# Designing a minibinder against an ABM domain-containing protein

Our target was an ABM domain-containing protein from Candidatus Lokiarchaeota archaeon.

Target sequence: MVYIVIESIVPHDKAAESGKKWLEVTKKFPPDRSISKRIFVAIRPSSRGMISLGVWEVKDGKEKAALIRMNESMLMFTEIPGYKYSIKTFLSSVEAMGIIGLKPPED

Starting binder: ESAREIAKEIADHSIEKLKEKGYEVVERTETTTTTNKRETGTVAILFKDPDGNTLNIVVEADEDGSDITIKASGSAAIEESQ

All structures and binding effects here were computed, not measured at the bench.

## Step 1: Tyr23→Phe

In this model, Tyr23→Phe appeared to leave binding about the same. Loop residue Tyr23 had hydrogen-bonded to the backbone of target Thr78, which phenylalanine, lacking the hydroxyl, only grazed. Meanwhile, binder Lys21 gained a salt bridge to target Glu79, perhaps compensating. The starting design remained the running best.

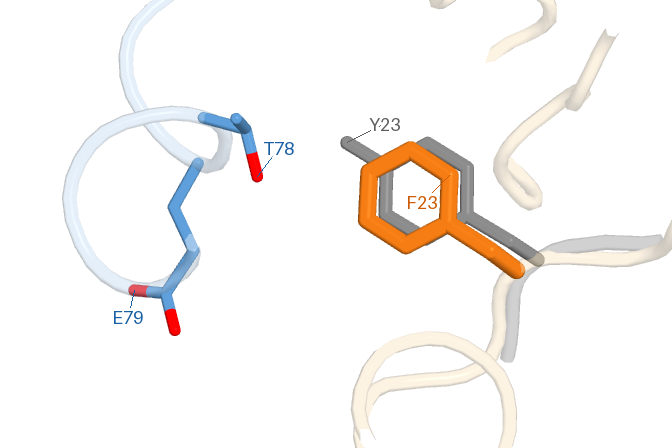
Tyr23→Phe near target Thr78 and Glu79, with the old side chain gray, the new one orange and target residues blue. Each close-up shows one of several predicted models, with close polar atoms joined by dashes; the description keeps to bonds found in a majority of the models.

## Step 2: Leu18→Phe + Ile70→Gln

The prediction classed Leu18→Phe + Ile70→Gln as strongly affinity-reducing. Leu18, in the binder's first helix, had rested on target Leu75. Ile70, in its fourth strand, had packed against target Asn71 and Ile87 and paired backbones with the latter. The variant could not be placed reliably, so we can only suspect the bulkier ring, the polar glutamine or both.

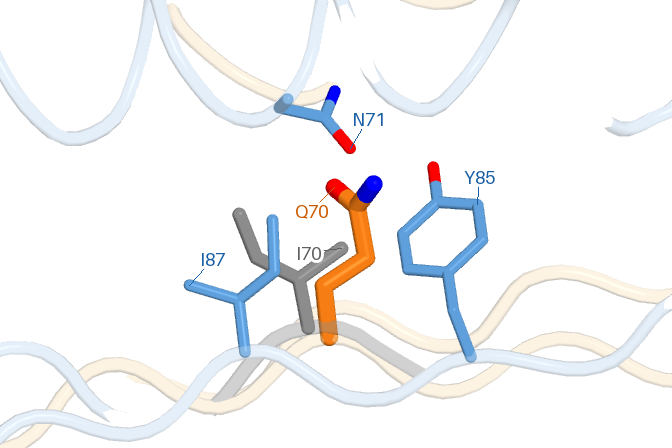
Ile70→Gln, laid onto the earlier design's pose, near target Asn71, Tyr85 and Ile87.

## Step 3: Lys71→Ile + Ala72→Ile

Assessed against the target, Lys71→Ile + Ala72→Ile showed a computed loss in affinity. On the binder's fourth strand, Lys71 had made only glancing contacts, while Ala72 had nestled against target Tyr85, their backbones hydrogen-bonded. A branched side chain may have crowded that spot, but no dependable complex emerged to tell us.

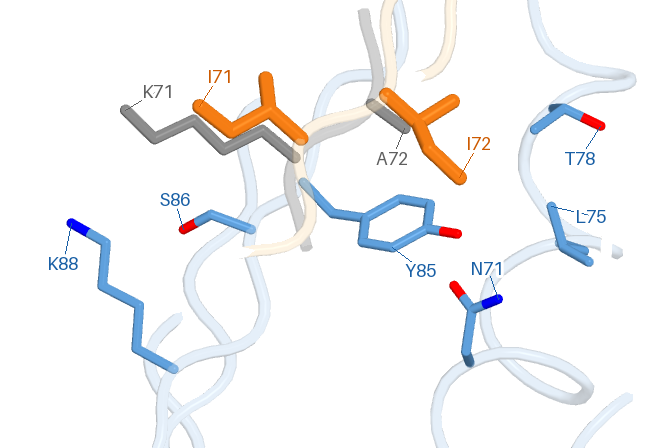
Lys71→Ile + Ala72→Ile, with target residues including Thr78, Tyr85, Ser86 and Lys88.

## Step 4: Glu1→Leu + Ser66→Val

With Glu1→Leu + Ser66→Val, the model suggested, the binder may well have bound less avidly. These loop positions had supplied a salt bridge from Glu1 to target Lys64 and a backbone hydrogen bond from Ser66 to target Thr89. Uncharged leucine could not replace that bridge, though the variant's uncertain placement left the cause open.

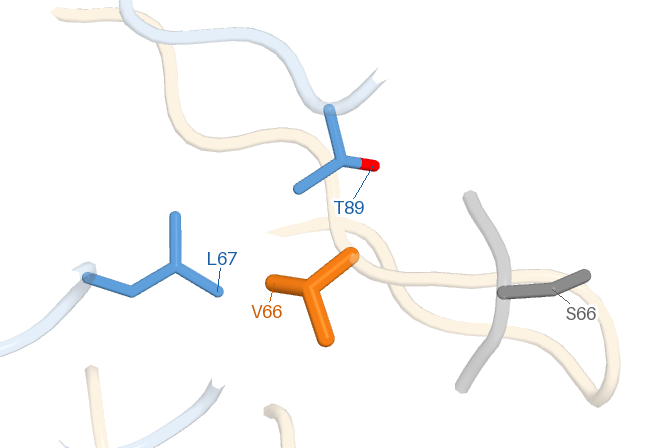
Ser66→Val, laid onto the earlier design's pose, near target Leu67 and Thr89.

## Step 5: Thr35→Arg

Thr35→Arg was expected to improve binding, and it gave us a new running best. Yet at this position, on the binder's first strand, neither threonine nor arginine touched the target consistently. The contacts did not explain the gain.

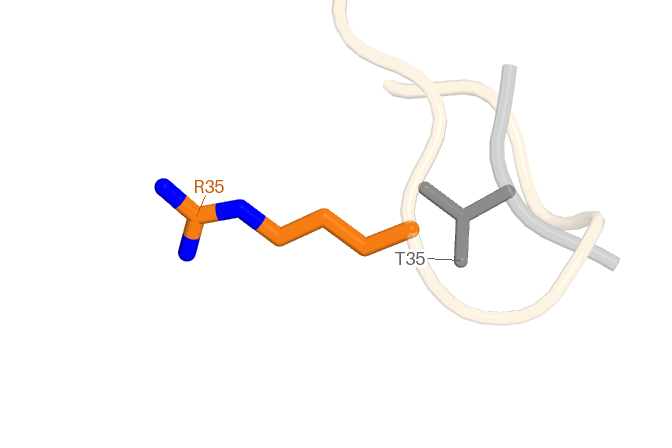
Thr35→Arg, with the old binder laid onto the new pose and no target residue close enough to draw.

## Step 6: Lys21→Met + Asp67→Ala

Adding Lys21→Met + Asp67→Ala should, by the calculation, have made binding tighter, and both substitutions were carried forward. In the binder's helix, Lys21 had merely brushed target Leu75 and Met76, whereas methionine settled against target Glu79. Binder position 67 lost a negative charge and still only skimmed target Thr89. Either change could have helped.

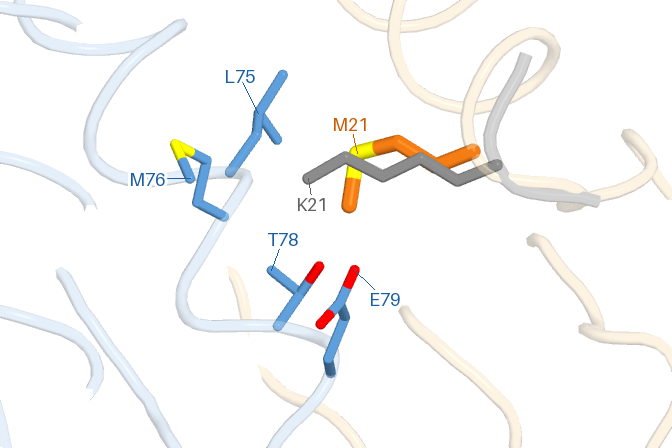
Lys21→Met near target Leu75, Met76, Thr78 and Glu79.

## Step 7: Ser14→Asn + Ser73→Lys

In the model, Ser14→Asn + Ser73→Lys appeared to bind worse than the running best. Locally, little changed: Asn14 kept the helix's hydrogen bond to target Asn71, and Lys73 kept the strand's packing against target Lys84. But elsewhere, binder Glu1 and Lys17 lost their salt bridges to target Lys64 and Glu72, respectively, and binder Glu9 stopped packing against that lysine. Perhaps the helix had shifted, although binder His13 did gain a hydrogen bond to target Glu72.

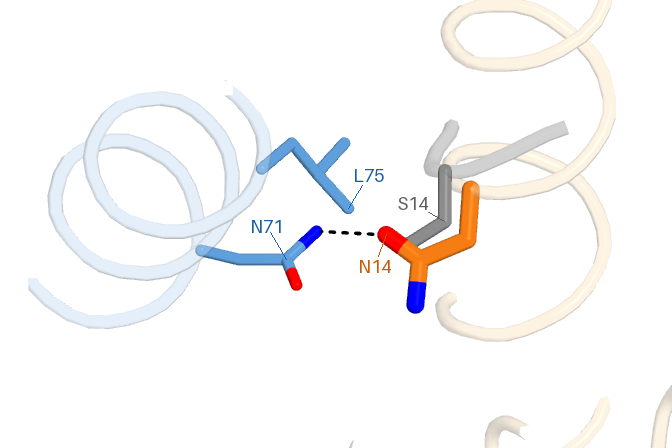
Ser14→Asn beside target Asn71 and Leu75.

## Step 8: Ile10→Thr

For Ile10→Thr, the computed verdict was reduced affinity. Isoleucine had reached from the binder's helix to target Leu67, which the smaller, more polar threonine scarcely met. Binder Ile70 picked up contact with that leucine, but apparently could not make up for the lost hydrophobic packing.

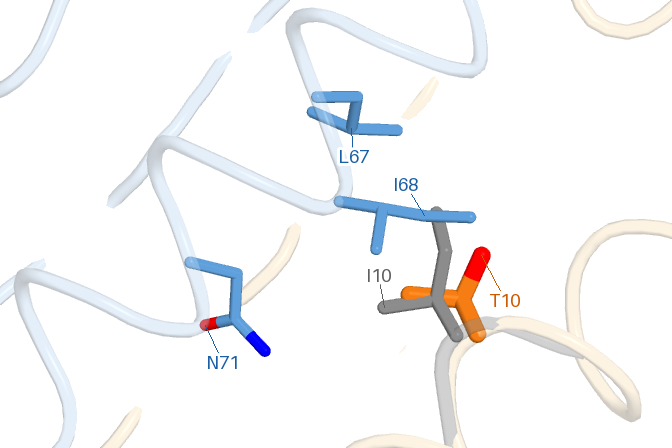
Ile10→Thr near target Leu67, Ile68 and Asn71.

## Step 9: Glu1→Asp + Ile70→His

The variant Glu1→Asp + Ile70→His returned a large predicted loss in affinity. Aspartate kept the charge that had paired with target Lys64, on a shorter arm. Histidine put a polar ring where isoleucine had fitted against target Asn71 and Ile87. That seemed the harsher change, but there was no trustworthy arrangement to inspect.

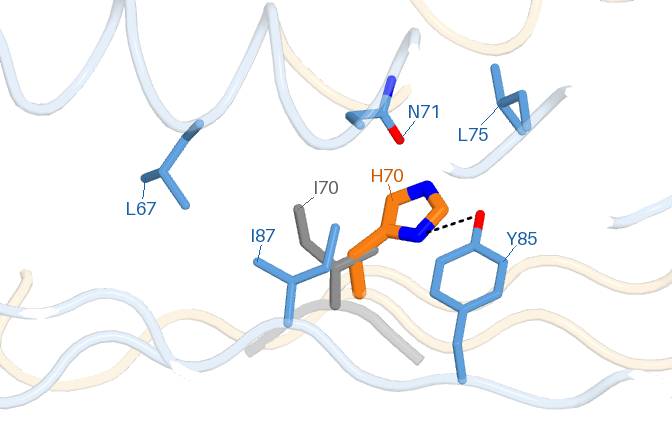
Ile70→His among target Leu67, Asn71, Leu75, Tyr85 and Ile87.

## Step 10: Ile6→Met + Met21→Phe

With Ile6→Met + Met21→Phe, the modelled binder may well have held the target less tightly. Both substitutions lay in its helix. Position 6 stayed against target Lys64, while position 21 traded target Glu79 for Leu75 and Met76. Those hydrophobic neighbors looked suitable for a ring, so the contacts offered no clear explanation.

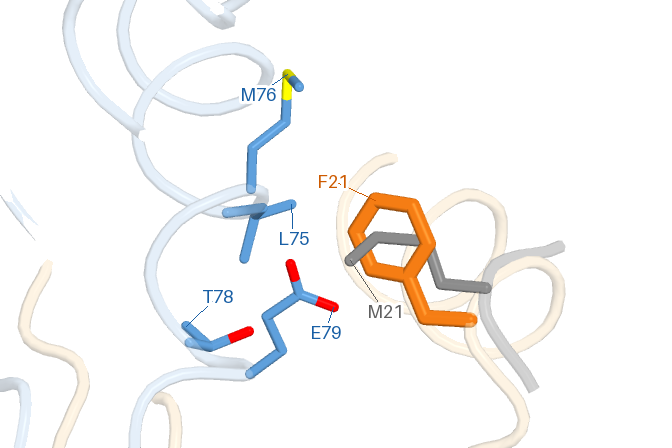
Met21→Phe near target Leu75, Met76, Thr78 and Glu79.

## Step 11: Ile68→Val + Gly74→Ala

Ile68→Val + Gly74→Ala was expected to strengthen binding, and both joined the running best. On the binder's fourth strand, valine preserved the packing against target Leu67 and the backbone bonding to target Thr89. Further along, glycine had hardly reached target Tyr83, but alanine leaned on target Thr78 and paired its backbone with target Gly82 and Tyr83.

A methyl group and a less flexible backbone plausibly extended the strand pairing, though this step could not separate the two substitutions. Notice, too, that binder Met21 lost its contact with target Glu79.

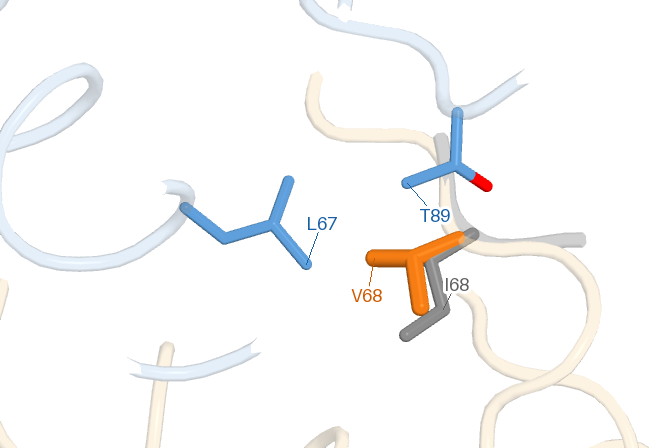
Ile68→Val beside target Leu67 and Thr89.

## Step 12: Glu9→Gln + Ala74→Gly

Introducing Glu9→Gln + Ala74→Gly should have made binding weaker, according to the prediction. In the binder's helix, neutral Gln9 offered target Lys64 a hydrogen bond in place of packing and a salt bridge. Gly74 kept the backbone bond to target Tyr83 but let go of target Gly82 and Thr78. Either loss could have mattered, and binder Met21's return to target Glu79 did not rescue the variant.

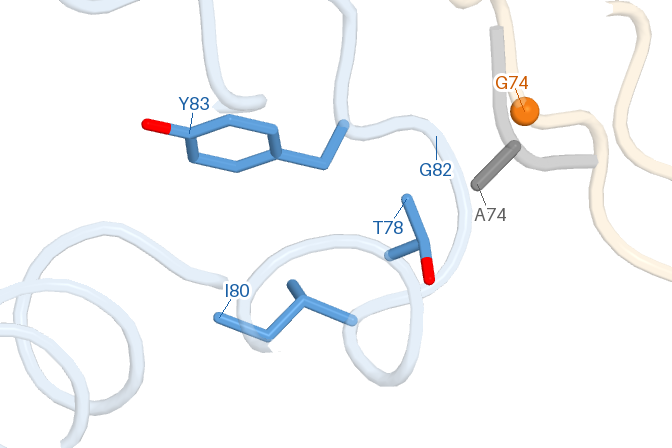
Ala74→Gly near target Thr78, Ile80, Gly82 and Tyr83.

## Step 13: Ser14→Asp + Ile70→Phe

As modelled, Ser14→Asp + Ile70→Phe left the binder far worse at binding. Asp14 lay against target Asn71 and Leu75 without serine's hydrogen bond, possibly burying an unpaired charge. Phe70 kept isoleucine's contacts and added target Leu67, which binder Val68 lost. Binder Ile10 also replaced binder His13 against target Ile68. The ring may have crowded its neighbors; either way, new contacts did not guarantee a better design.

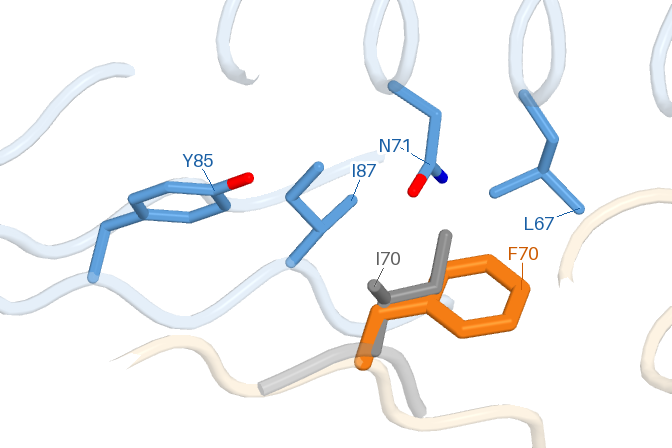
Ile70→Phe among target Leu67, Asn71, Tyr85 and Ile87.

## Step 14: Met21→Phe + Ala72→His

The calculation classed Met21→Phe + Ala72→His as sharply affinity-reducing. Binder position 21 remained on the fringe of the interface. His72 stayed paired with target Tyr85 but also pressed on target Thr78, which binder Ala74 no longer did. As in step 3, I would infer limited room at position 72, though neither variant tested it alone.

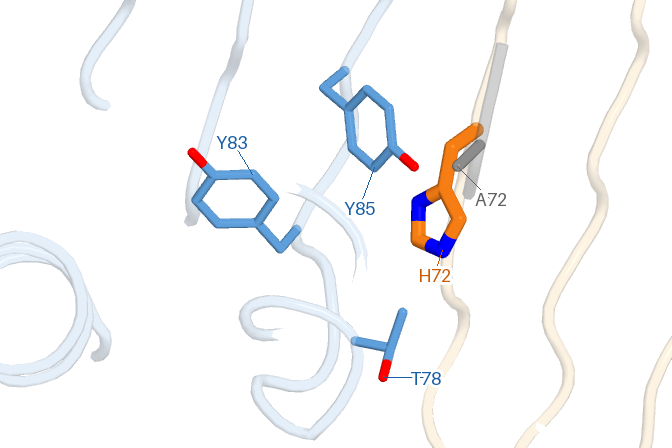
Ala72→His near target Thr78, Tyr83 and Tyr85.

## Step 15: Tyr23→Phe + Asp49→Lys

Against the running best, Tyr23→Phe + Asp49→Lys showed essentially no change in predicted affinity. Phe23 again gave up the hydrogen bond to target Thr78. Lys49, on the binder's second strand, just brushed target Glu79, and binder Met21 regained its packing there. The tyrosine hydroxyl once more seemed dispensable.

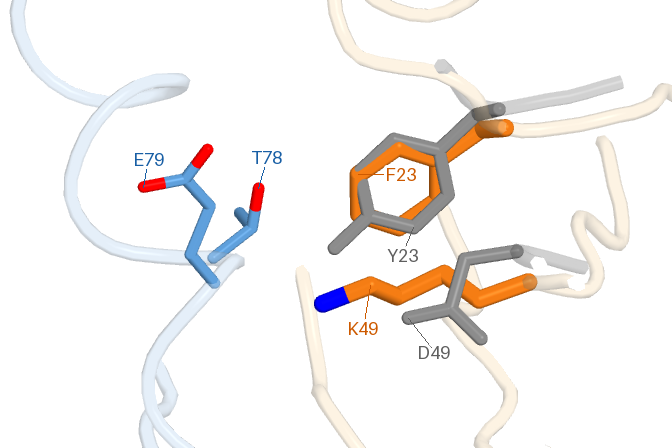
Tyr23→Phe + Asp49→Lys near target Thr78 and Glu79.

## Step 16: Glu1→Lys + Ile70→His

With Glu1→Lys + Ile70→His, the binder may well have bound far less avidly, the prediction indicated. Lys1 replaced the salt bridge to target Lys64 with a nearby positive charge, presumably repelling it. His70 hydrogen-bonded to target Asn71 and kept its backbone pairing, but exchanged packing against target Ile87 for Tyr85. Gains elsewhere, including binder Ala76 meeting target Pro81, did not compensate.

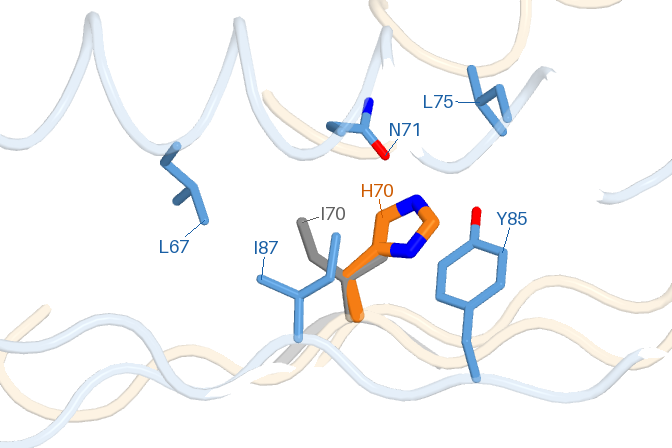
Ile70→His with target Leu67, Asn71, Leu75, Tyr85 and Ile87.

## Step 17: Glu1→Lys + Glu9→Pro

Glu1→Lys + Glu9→Pro was expected to weaken binding greatly. The salt bridges to target Lys64 vanished: Lys1 found no lasting partner on the target, and Pro9 only grazed that lysine. Proline, with no backbone amide hydrogen, may also have disturbed the binder's helix.

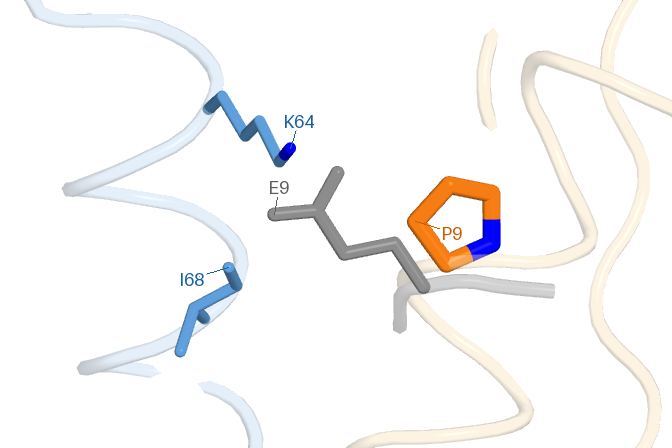
Glu9→Pro near target Lys64 and Ile68.

## What this target wanted from a binder

The overall best came from step 11. It carried Lys21→Met + Thr35→Arg + Asp67→Ala + Ile68→Val + Gly74→Ala, had a confidently modelled interface and was predicted to bind far better than the start.

Final binder: ESAREIAKEIADHSIEKLKEMGYEVVERTETTTTRNKRETGTVAILFKDPDGNTLNIVVEADEDGSAVTIKASASAAIEESQ

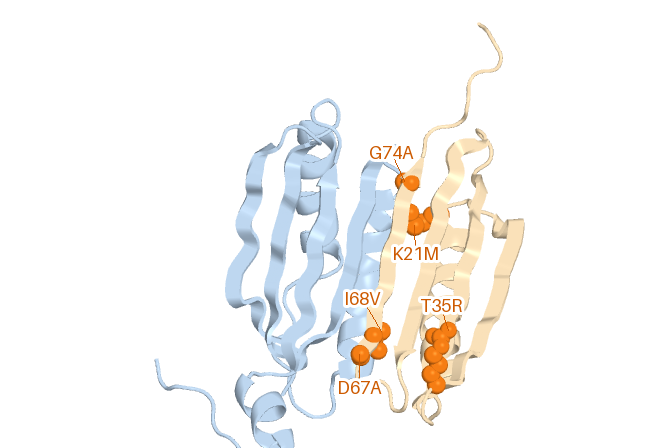
The whole final complex, with the target pale blue, the binder pale orange and side chains that differ from the start as orange spheres.

So what did the predictions favor? First, they favored a binder strand whose positions 68, 70, 72 and 74 paired with the target's backbone from Thr89 to Gly82. Compact, nonpolar side chains suited it: valine or isoleucine at 68, isoleucine at 70, and alanine at 72 and 74.

Second, they favored a helix with hydrophobic Ile10 facing target Leu67 and small, polar Ser14 bonded to target Asn71. Acidic binder Glu9 and the loop's Glu1 answered target Lys64. The best design also kept its His13 and Lys17 against target Glu72, and its Leu18 against target Leu75. Binder position 23 accepted tyrosine or phenylalanine, and Arg35 helped for reasons unseen.

Most substitutions came in pairs, so individual blame remained uncertain. Still, the predictions favored binders that avoided threonine at 10, rings or polar groups at 70, extra bulk at 72, proline in the helix, and any loss of negative charge beside target Lys64.